Side-chain variation in a nanobody directed at a CpXC domain-containing protein

An arginine immediately after the N-terminal methionine gave the target site a charged landmark, at the beginning of a strand that continued through a valine and a tyrosine. The target was a CpXC domain-containing protein from Eubacteriales, possibly represented by only one of its domains, and the binder was a nanobody (VHH) of 126 residues. Every structure described here was predicted, and every binding outcome was inferred from those structures without measurement.

Target sequence: MRVYCRCGNMLTNQLDPNDTEYYVYSDREWCEIQKNEYIHVLDIPYPRYNVWHCEKCGRITLFDDSYNLVKVYKPEE

Starting binder sequence: EVQLVESGGGLVQPGGSLRLSCAASGFTLDSDYYIHWVRRAPGKGEELVARLDLGDSDTYYADSVKGRFTISADISKNTAYLQMNSLRVEDTAVYYCARSVHPSLFVDSDLYGAHWGQGTLVTVSS

Modelled complex:
């Protein structure tokens, strides 16, 4: 998936690994993971939201699990 | 059906000017939309050149074109424009117009109303 950020930077997850995607869990999601004494890396659930970071302007883009855009957050200046 | 058709490309010498047009059909250019210009040069990748927020007239320009290019629209003609002045060899590219309903522009999908034209070639050469 490729998206032009508002600042003009190209955001993409087509590289593996990439510096765009972040795995961010709510505390509720994290607690569910922590109920396992041992967990295989392939069994770690994906977080509810997809979080993308723009390295150029610092904006954070939040997508839902269908990759609908939920919100864009810009850094304070 | 939604269509964007670019025109106005061609061969021009360095220092020259061109005006690109992006004629919309199947929808009305209005305050709900953003119009974008993106260029793709062989071997150099893609670059967002300009964006116009039709709602408040806010603009974005890539640093490479600031002061030389101007994005505009004529709602009565359902057409957006890119005025390109002081053209350089490095401006040689296929120029695409695109619309969206959000400042972010999706390339590989129609999410948030993303729709792309077919492009027009601009060649800057002596």
């Amino acid at each position: 998936m490729r998206v032009y950020c508002r600042c003009g930077n190209m955001l993409t997850n087509q590289l593996d690994p990439n510096d765009t995607e972040y795995y961010v869990y709510s505390d509720r999601e994290w607690c569910e993971i922590q109920k396992n004494e041992y967990i295989h890396v392939l069994d770690i659930p994906y977080p509810r939201y997809n979080v993308w970071h723009c390295e150029k302007c610092g904006r954070i883009t939040l997508f839902d699990d269908s990759y609908n855009l939920v919100k864009v957050y810009k850094p304070e200046e | 059906e939604v269509q964007l058709v670019e025109s106005g490309g061609g061969l021009v010498q360095p220092g020259g000017s061109l005006r690109l047009s992006c004629a919309a059909s199947g929808f009305t250019l209005d305050s709900d939309y953003y119009i974008h210009w993106v260029r793709r040069a062989p071997g150099k990748g893609e670059e967002l050149v300009a964006r116009l927020d039709l709602g408040d007239s806010d603009t974005y320009y890539a640093d490479s074109v600031k002061g030389r290019f101007t994005i505009s629209a004529d709602i009565s003609k359902n057409t957006a424009y890119l005025q390109m002045n002081s053209l350089r060899v490095e401006d040689t590219a296929v120029y695409y117009c695109a619309r969206s309903v959000h400042p972010s522009l999706f390339v590989d999908s129609d999410l948030y109303g993303a729709h792309w034209g077919q492009g027009t070639l601009v060649t800057v050469s002596s």

Residues were numbered sequentially along each chain, without an antibody numbering scheme. In the starting model, the binder's CDR3 lay along the target's first strand and formed backbone hydrogen bonds with R2 and Y4. CDR2 met target R6, C7 and G8. From the framework, V38 and L48 rested against target Y4, while E46 hydrogen-bonded to it and formed a salt bridge with target R2. Each variant was made from, and compared with, the best binder up to that point, termed the reference.

When R51Q was applied to the binder, binding was predicted to go down. R51, in CDR2, had lain against target R6 and hydrogen-bonded to its backbone, despite the proximity of their positive charges. Glutamine removed the binder's charge at this position, but the variant could not be placed reliably on the target. The reach and hydrogen bonding of arginine may have outweighed any repulsion.

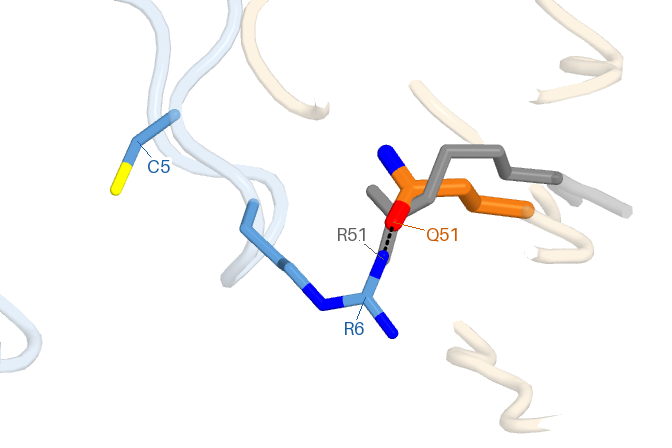
R51Q beside target C5 and R6, with the old side chain in gray, the new one in orange and target residues in blue. These views use one predicted model apiece and draw its polar contacts as dashes; the discussion ignores those that don't recur across predictions.

Bearing the D108G mutation, the binder was predicted to bind the target less strongly. D108, in CDR3, had engaged target R2 through close packing, a salt bridge and a hydrogen bond to its backbone. No dependable model of the new complex emerged. Glycine has no side chain to supply such interactions, and it may also have loosened the loop.

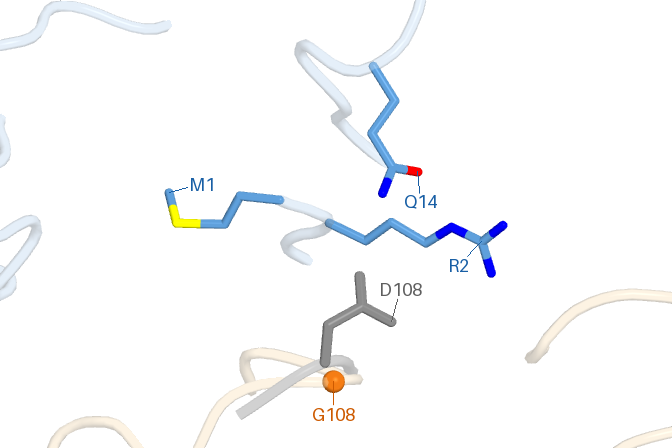
D108G with target M1, R2 and Q14.

Following D108W, the complex showed impaired binding in the prediction. A large, neutral indole replaced the small carboxylate that had paired with target R2, and the resulting binding mode was uncertain. Added surface apparently did not compensate for the polar interactions of aspartate.

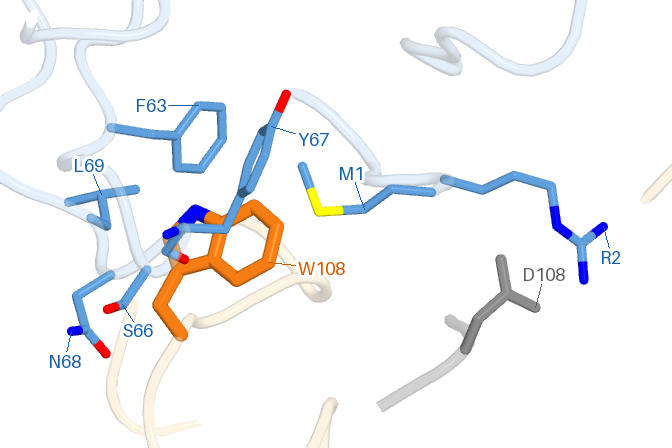
D108W superimposed on the reference pose, among target M1, R2, F63 and Y67.

With P103Y in place, the binder was expected to underperform the reference. P103, in CDR3, had rested against target R6, whereas the contacts of tyrosine could not be assigned with confidence. Because proline restricts the backbone, its removal may have disturbed the approach of the loop to the target strand.

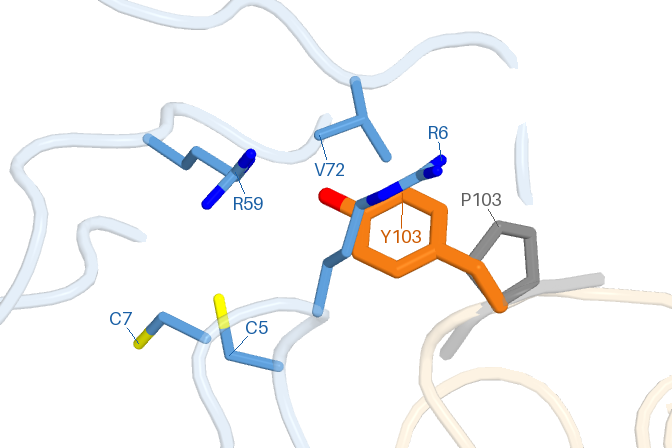
P103Y overlaid on the reference pose, near target C5, R6, C7 and R59.

When D108E was introduced, computed binding fell. Glutamate retained the negative charge that had complemented target R2 and added only a methylene group, yet the variant had no well-defined placement. Charge alone therefore seemed insufficient, and the shorter aspartate probably set its carboxylate at a better distance from the target backbone.

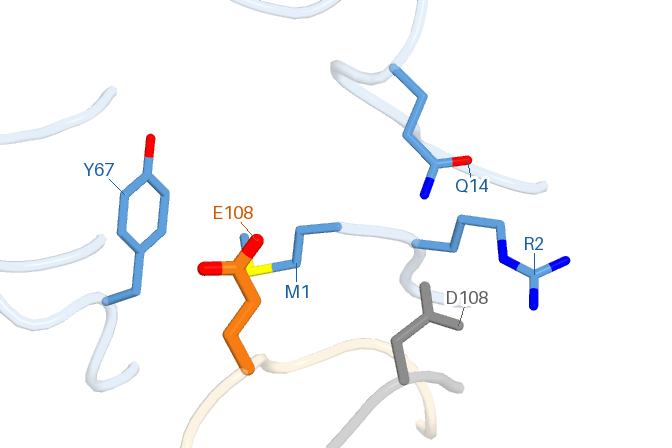
D108E laid onto the reference pose, with target M1, R2, Q14 and Y67.

Carrying P103W, the binder was predicted to hold the target less strongly. The proline beside target R6 again gave way to an aromatic residue, and again no trustworthy arrangement resulted. Together with P103Y, this suggested a need for either compactness or backbone rigidity, although the two could not be distinguished.

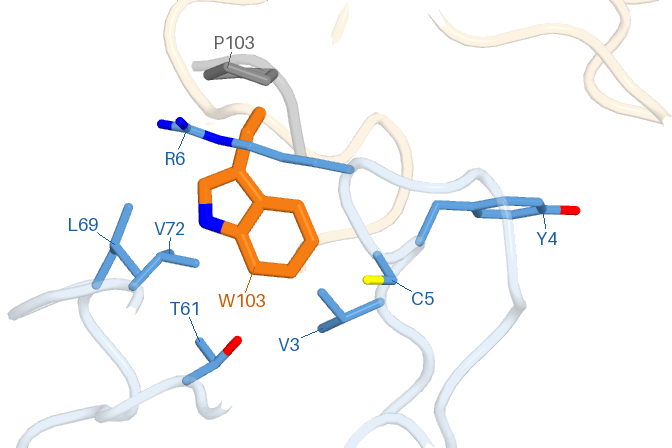
P103W among target residues including C5, R6, T61 and V72.

After D108N, the complex showed poorer predicted binding. Asparagine is close to aspartate in size and can form hydrogen bonds, but it cannot form a salt bridge with target R2, and its actual contacts remained unresolved. Read alongside D108E, the result implied that the position depended on short length and negative charge together.

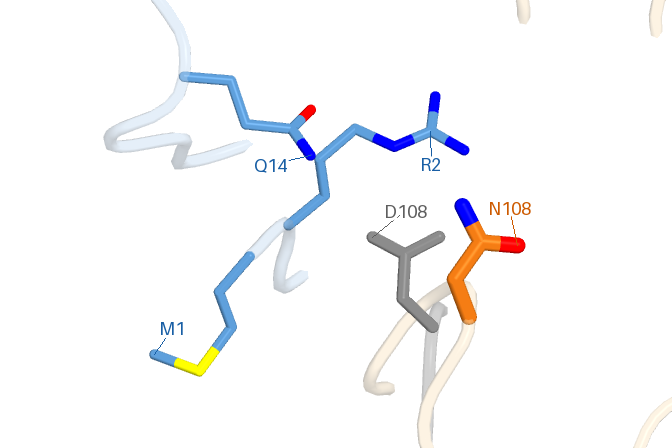
D108N alongside target M1, R2 and Q14.

With V107D in place, the binder fell behind the reference in predicted binding. V107, in CDR3, had paired backbone to backbone with target R2 and nestled against R2, Y4 and M10. The variant could not be positioned with any certainty. Although an acid might seem suited to a nearby arginine, the cost of burying a charge against tyrosine and methionine was probably greater than any benefit.

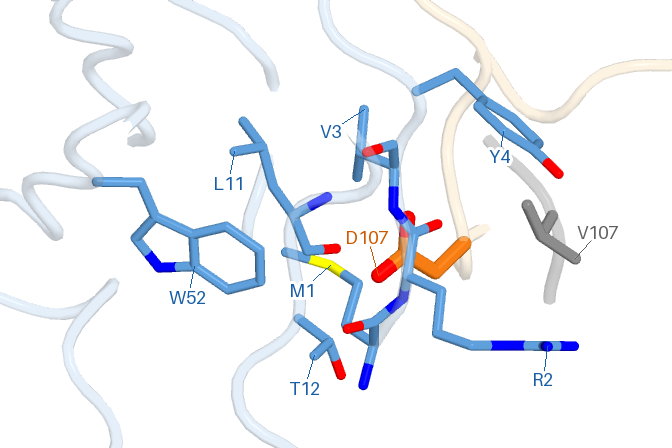
V107D superimposed on the reference pose, near target R2, V3, Y4 and L11.

When H102K was applied, binding was expected to decrease. The ring of H102, in CDR3, had leaned on L69 in a target loop, and no reliable structure was obtained with lysine. A flexible, charged side chain was plausibly a poorer partner for that leucine than a compact, flat imidazole.

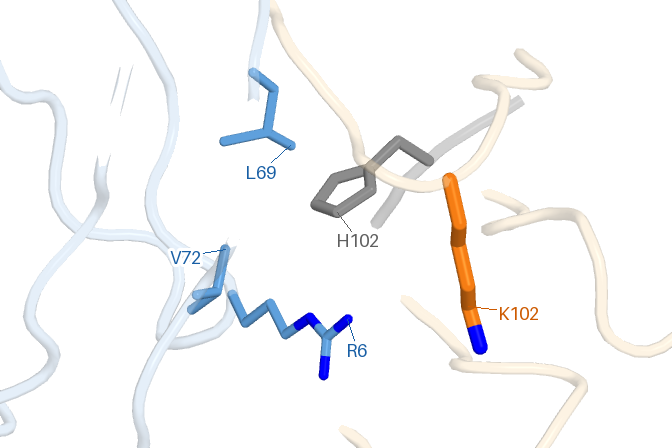
H102K with target R6, L69 and V72.

Bearing L105I, the binder attached less strongly in the prediction. L105, in CDR3, had lain against target Y4, and their backbones had shared a hydrogen bond. The new arrangement was uncertain, but isoleucine branches closer to the main chain and may have interfered with that pairing despite its similar hydrophobicity. The starting design was still the reference.

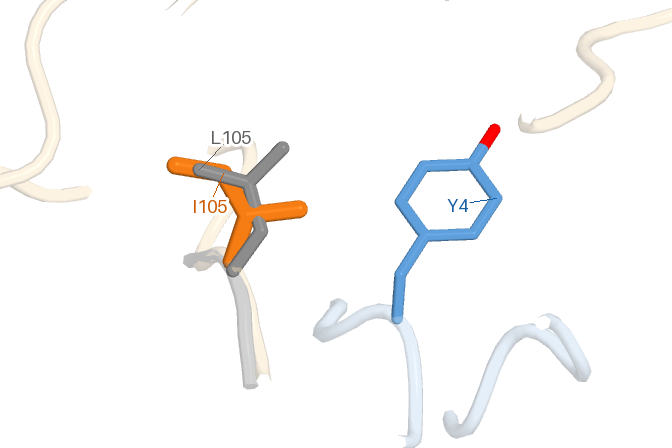
L105I next to target Y4.

Following S104L, the complex showed improved predicted binding. S104, in CDR3, had only grazed target V3, Y4, C5 and R6, whereas leucine settled against V3, C5 and L69. The gain most likely came from covering a nonpolar patch that the small, polar serine had left largely unoccupied. S104L was carried forward into the reference.

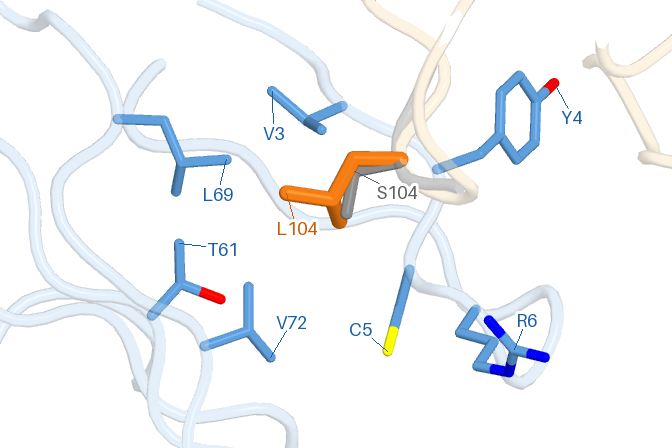
S104L among target residues including V3, C5, T61 and L69.

With S57G added, the binder roughly matched the new reference in computed binding. Neither serine nor glycine at this CDR2 position made persistent contact with the target, which was consistent with the lack of a clear effect. The mutation was not retained.

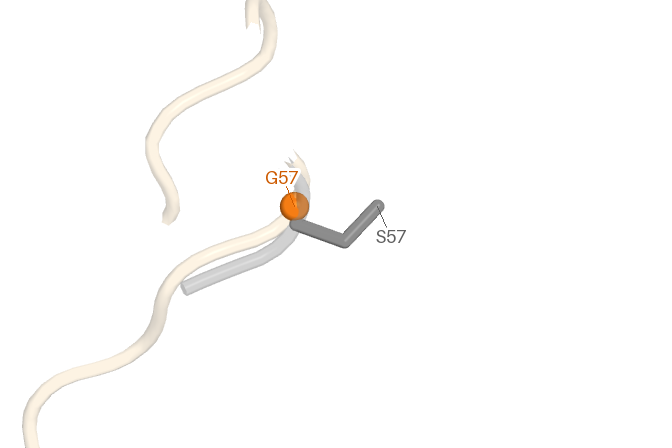
S57G in the binder, with no target residue near enough to be drawn.

When V107D was applied to the binder carrying S104L, predicted binding dropped sharply. In this reference, valine had maintained its backbone hydrogen bond with target R2 and its packing against R2 and Y4. Aspartate once more left the complex without a credible pose. Its failure in both backgrounds supported the inference that this part of the strand preferred a nonpolar partner.

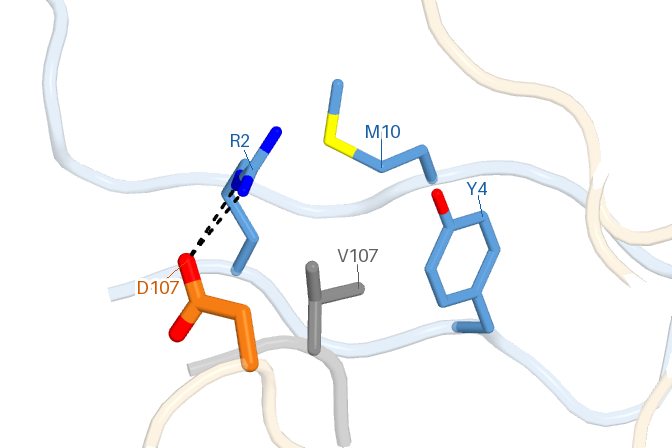
V107D beside target R2, Y4 and M10.

Carrying Y112S, the binder was modelled as binding less strongly. Y112, late in CDR3, had pressed against target L69 and hydrogen-bonded to its backbone, while serine kept no lasting contact with the target. Both residues bear a hydroxyl, but serine presumably lacked the reach and the surface provided by the ring. Tyrosine was kept.

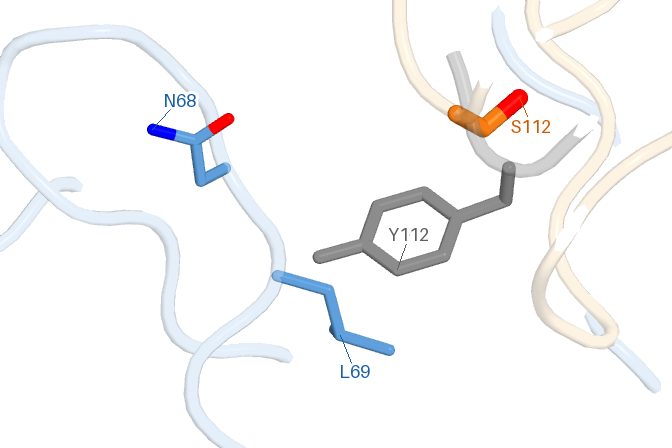
Y112S near target N68 and L69.

Following F106S, the complex was predicted to bind better. F106, in CDR3, had contacted target M1, V3 and F63, whereas serine merely brushed R2 and V3. Elsewhere, binder D108 gained contact with target M1, binder L111 with target Y67, and binder Y112 with target V3. In exchange, binder L104 lost its contact with target C5, D108 its salt bridge with target R2, and Y112 its hydrogen bond to the target L69 backbone. Removing the bulky ring may have let the rest of the loop settle more favorably, although these mixed changes did not clearly explain the improvement. F106S joined S104L in the reference.

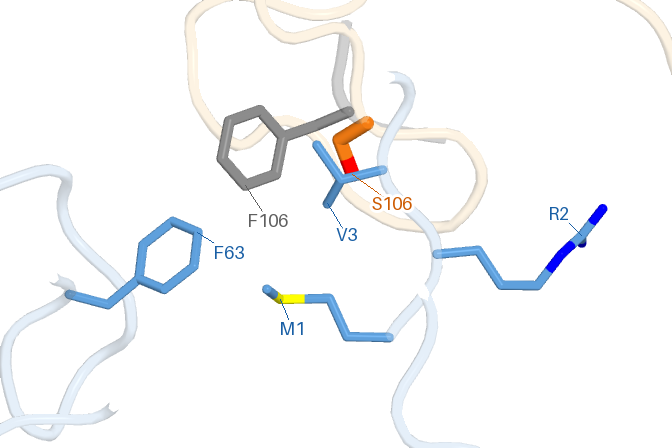
F106S with target M1, R2, V3 and F63.

With D108Y in place, the binder was predicted to underperform the reference by a wide margin. Even without its salt bridge, D108 had lain against target M1 and R2 and formed hydrogen bonds with the R2 backbone and Q14. The tyrosine variant gave no reliable binding mode. As with the earlier replacements, a short carboxylate seemed to fit this polar setting best, and aspartate was retained.

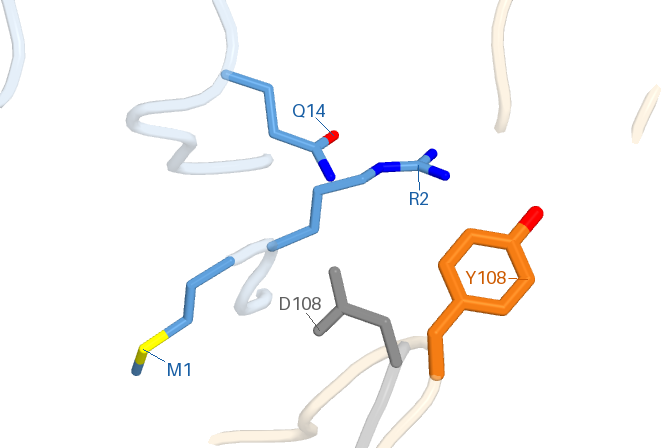
D108Y near target M1, R2 and Q14.

When L104Y was applied, predicted binding went up. Leucine had contacted target V3 and L69 in the reference. Tyrosine preserved those contacts, extended to target C5, R6, T61 and V72, and hydrogen-bonded to T61, while binder Y112 gained contact with target N68. The progression from serine through leucine to tyrosine suggested that this patch rewarded fuller coverage, with a hydroxyl becoming useful once it could reach the threonine. Y104 was adopted into the reference.

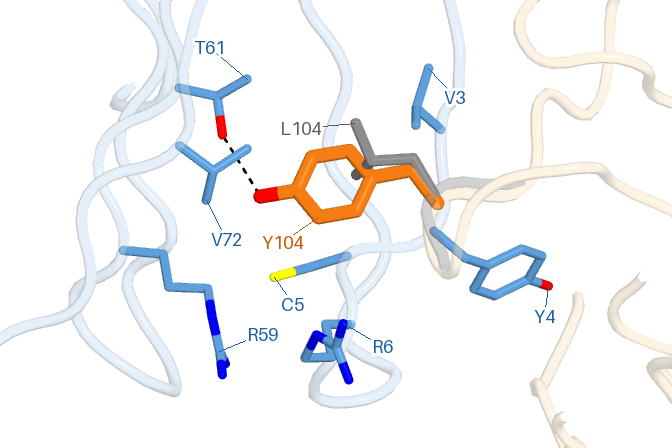
L104Y among target residues including V3, C5, R6, T61 and V72.

Bearing Y112W, the binder was predicted to bind far less strongly. Y112 had fitted against target V3, F63, N68 and L69 and hydrogen-bonded to the backbone of Y67. Tryptophan still touched V3, F63 and L69, but gave up N68 and the hydrogen bond. Binder Y104 also lost contact with target L69, although binder D108 gained a hydrogen bond to target Q14. The larger ring, lacking the phenolic hydroxyl, probably both removed a polar anchor and disturbed neighboring packing. The mutation was discarded.

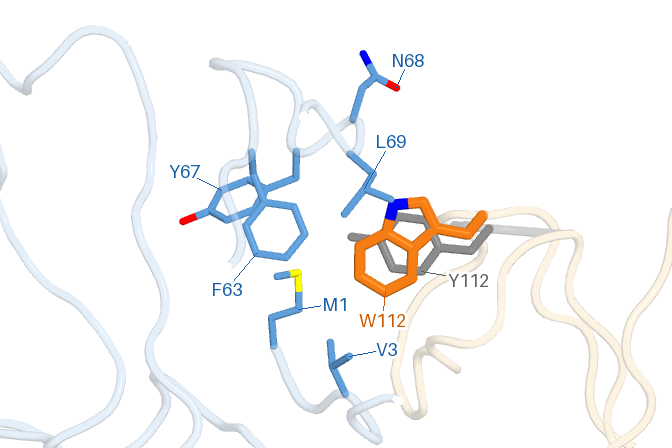
Y112W with target residues including V3, F63, Y67, N68 and L69.

The best design overall was therefore S104Y+F106S relative to the starting binder, with position 104 having passed through leucine. Its predicted binding was far better than that of the start, and its interface was modelled with confidence.

Final binder sequence: EVQLVESGGGLVQPGGSLRLSCAASGFTLDSDYYIHWVRRAPGKGEELVARLDLGDSDTYYADSVKGRFTISADISKNTAYLQMNSLRVEDTAVYYCARSVHPYLSVDSDLYGAHWGQGTLVTVSS

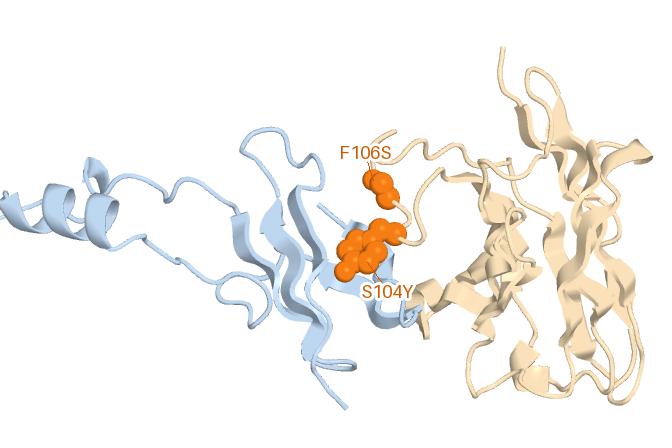
The whole final complex, with the target in pale blue, the binder in pale orange and the side chains that differ from the start as orange spheres.

Taken together, the predictions favored a binder whose CDR3 paired with the target's first strand, using leucine at 105 against target Y4 and valine at 107 against target R2, Y4 and M10. They favored tyrosine at 104, to cover the patch around target V3, C5, L69 and V72 and reach T61, and a small serine over phenylalanine at 106. Aspartate at 108 suited the target's N-terminus better than any replacement tried, and tyrosine at 112 combined nonpolar packing with a hydrogen bond to the target loop at Y67. Binder R51 and P103 supported the interface at target R6, as did binder H102 at target L69. Binder V38, E46, L48 and Y60 also made contacts, but their importance was not tested.

The predictions disfavored an acid at 107, lysine at 102, aromatic residues in place of P103, glutamine in place of R51, and both the smaller serine and the larger tryptophan at 112. Even the conservative mutations L105I, D108E and D108N lowered computed binding, which suggested that along this strand the exact shape of a side chain mattered as well as its chemical class.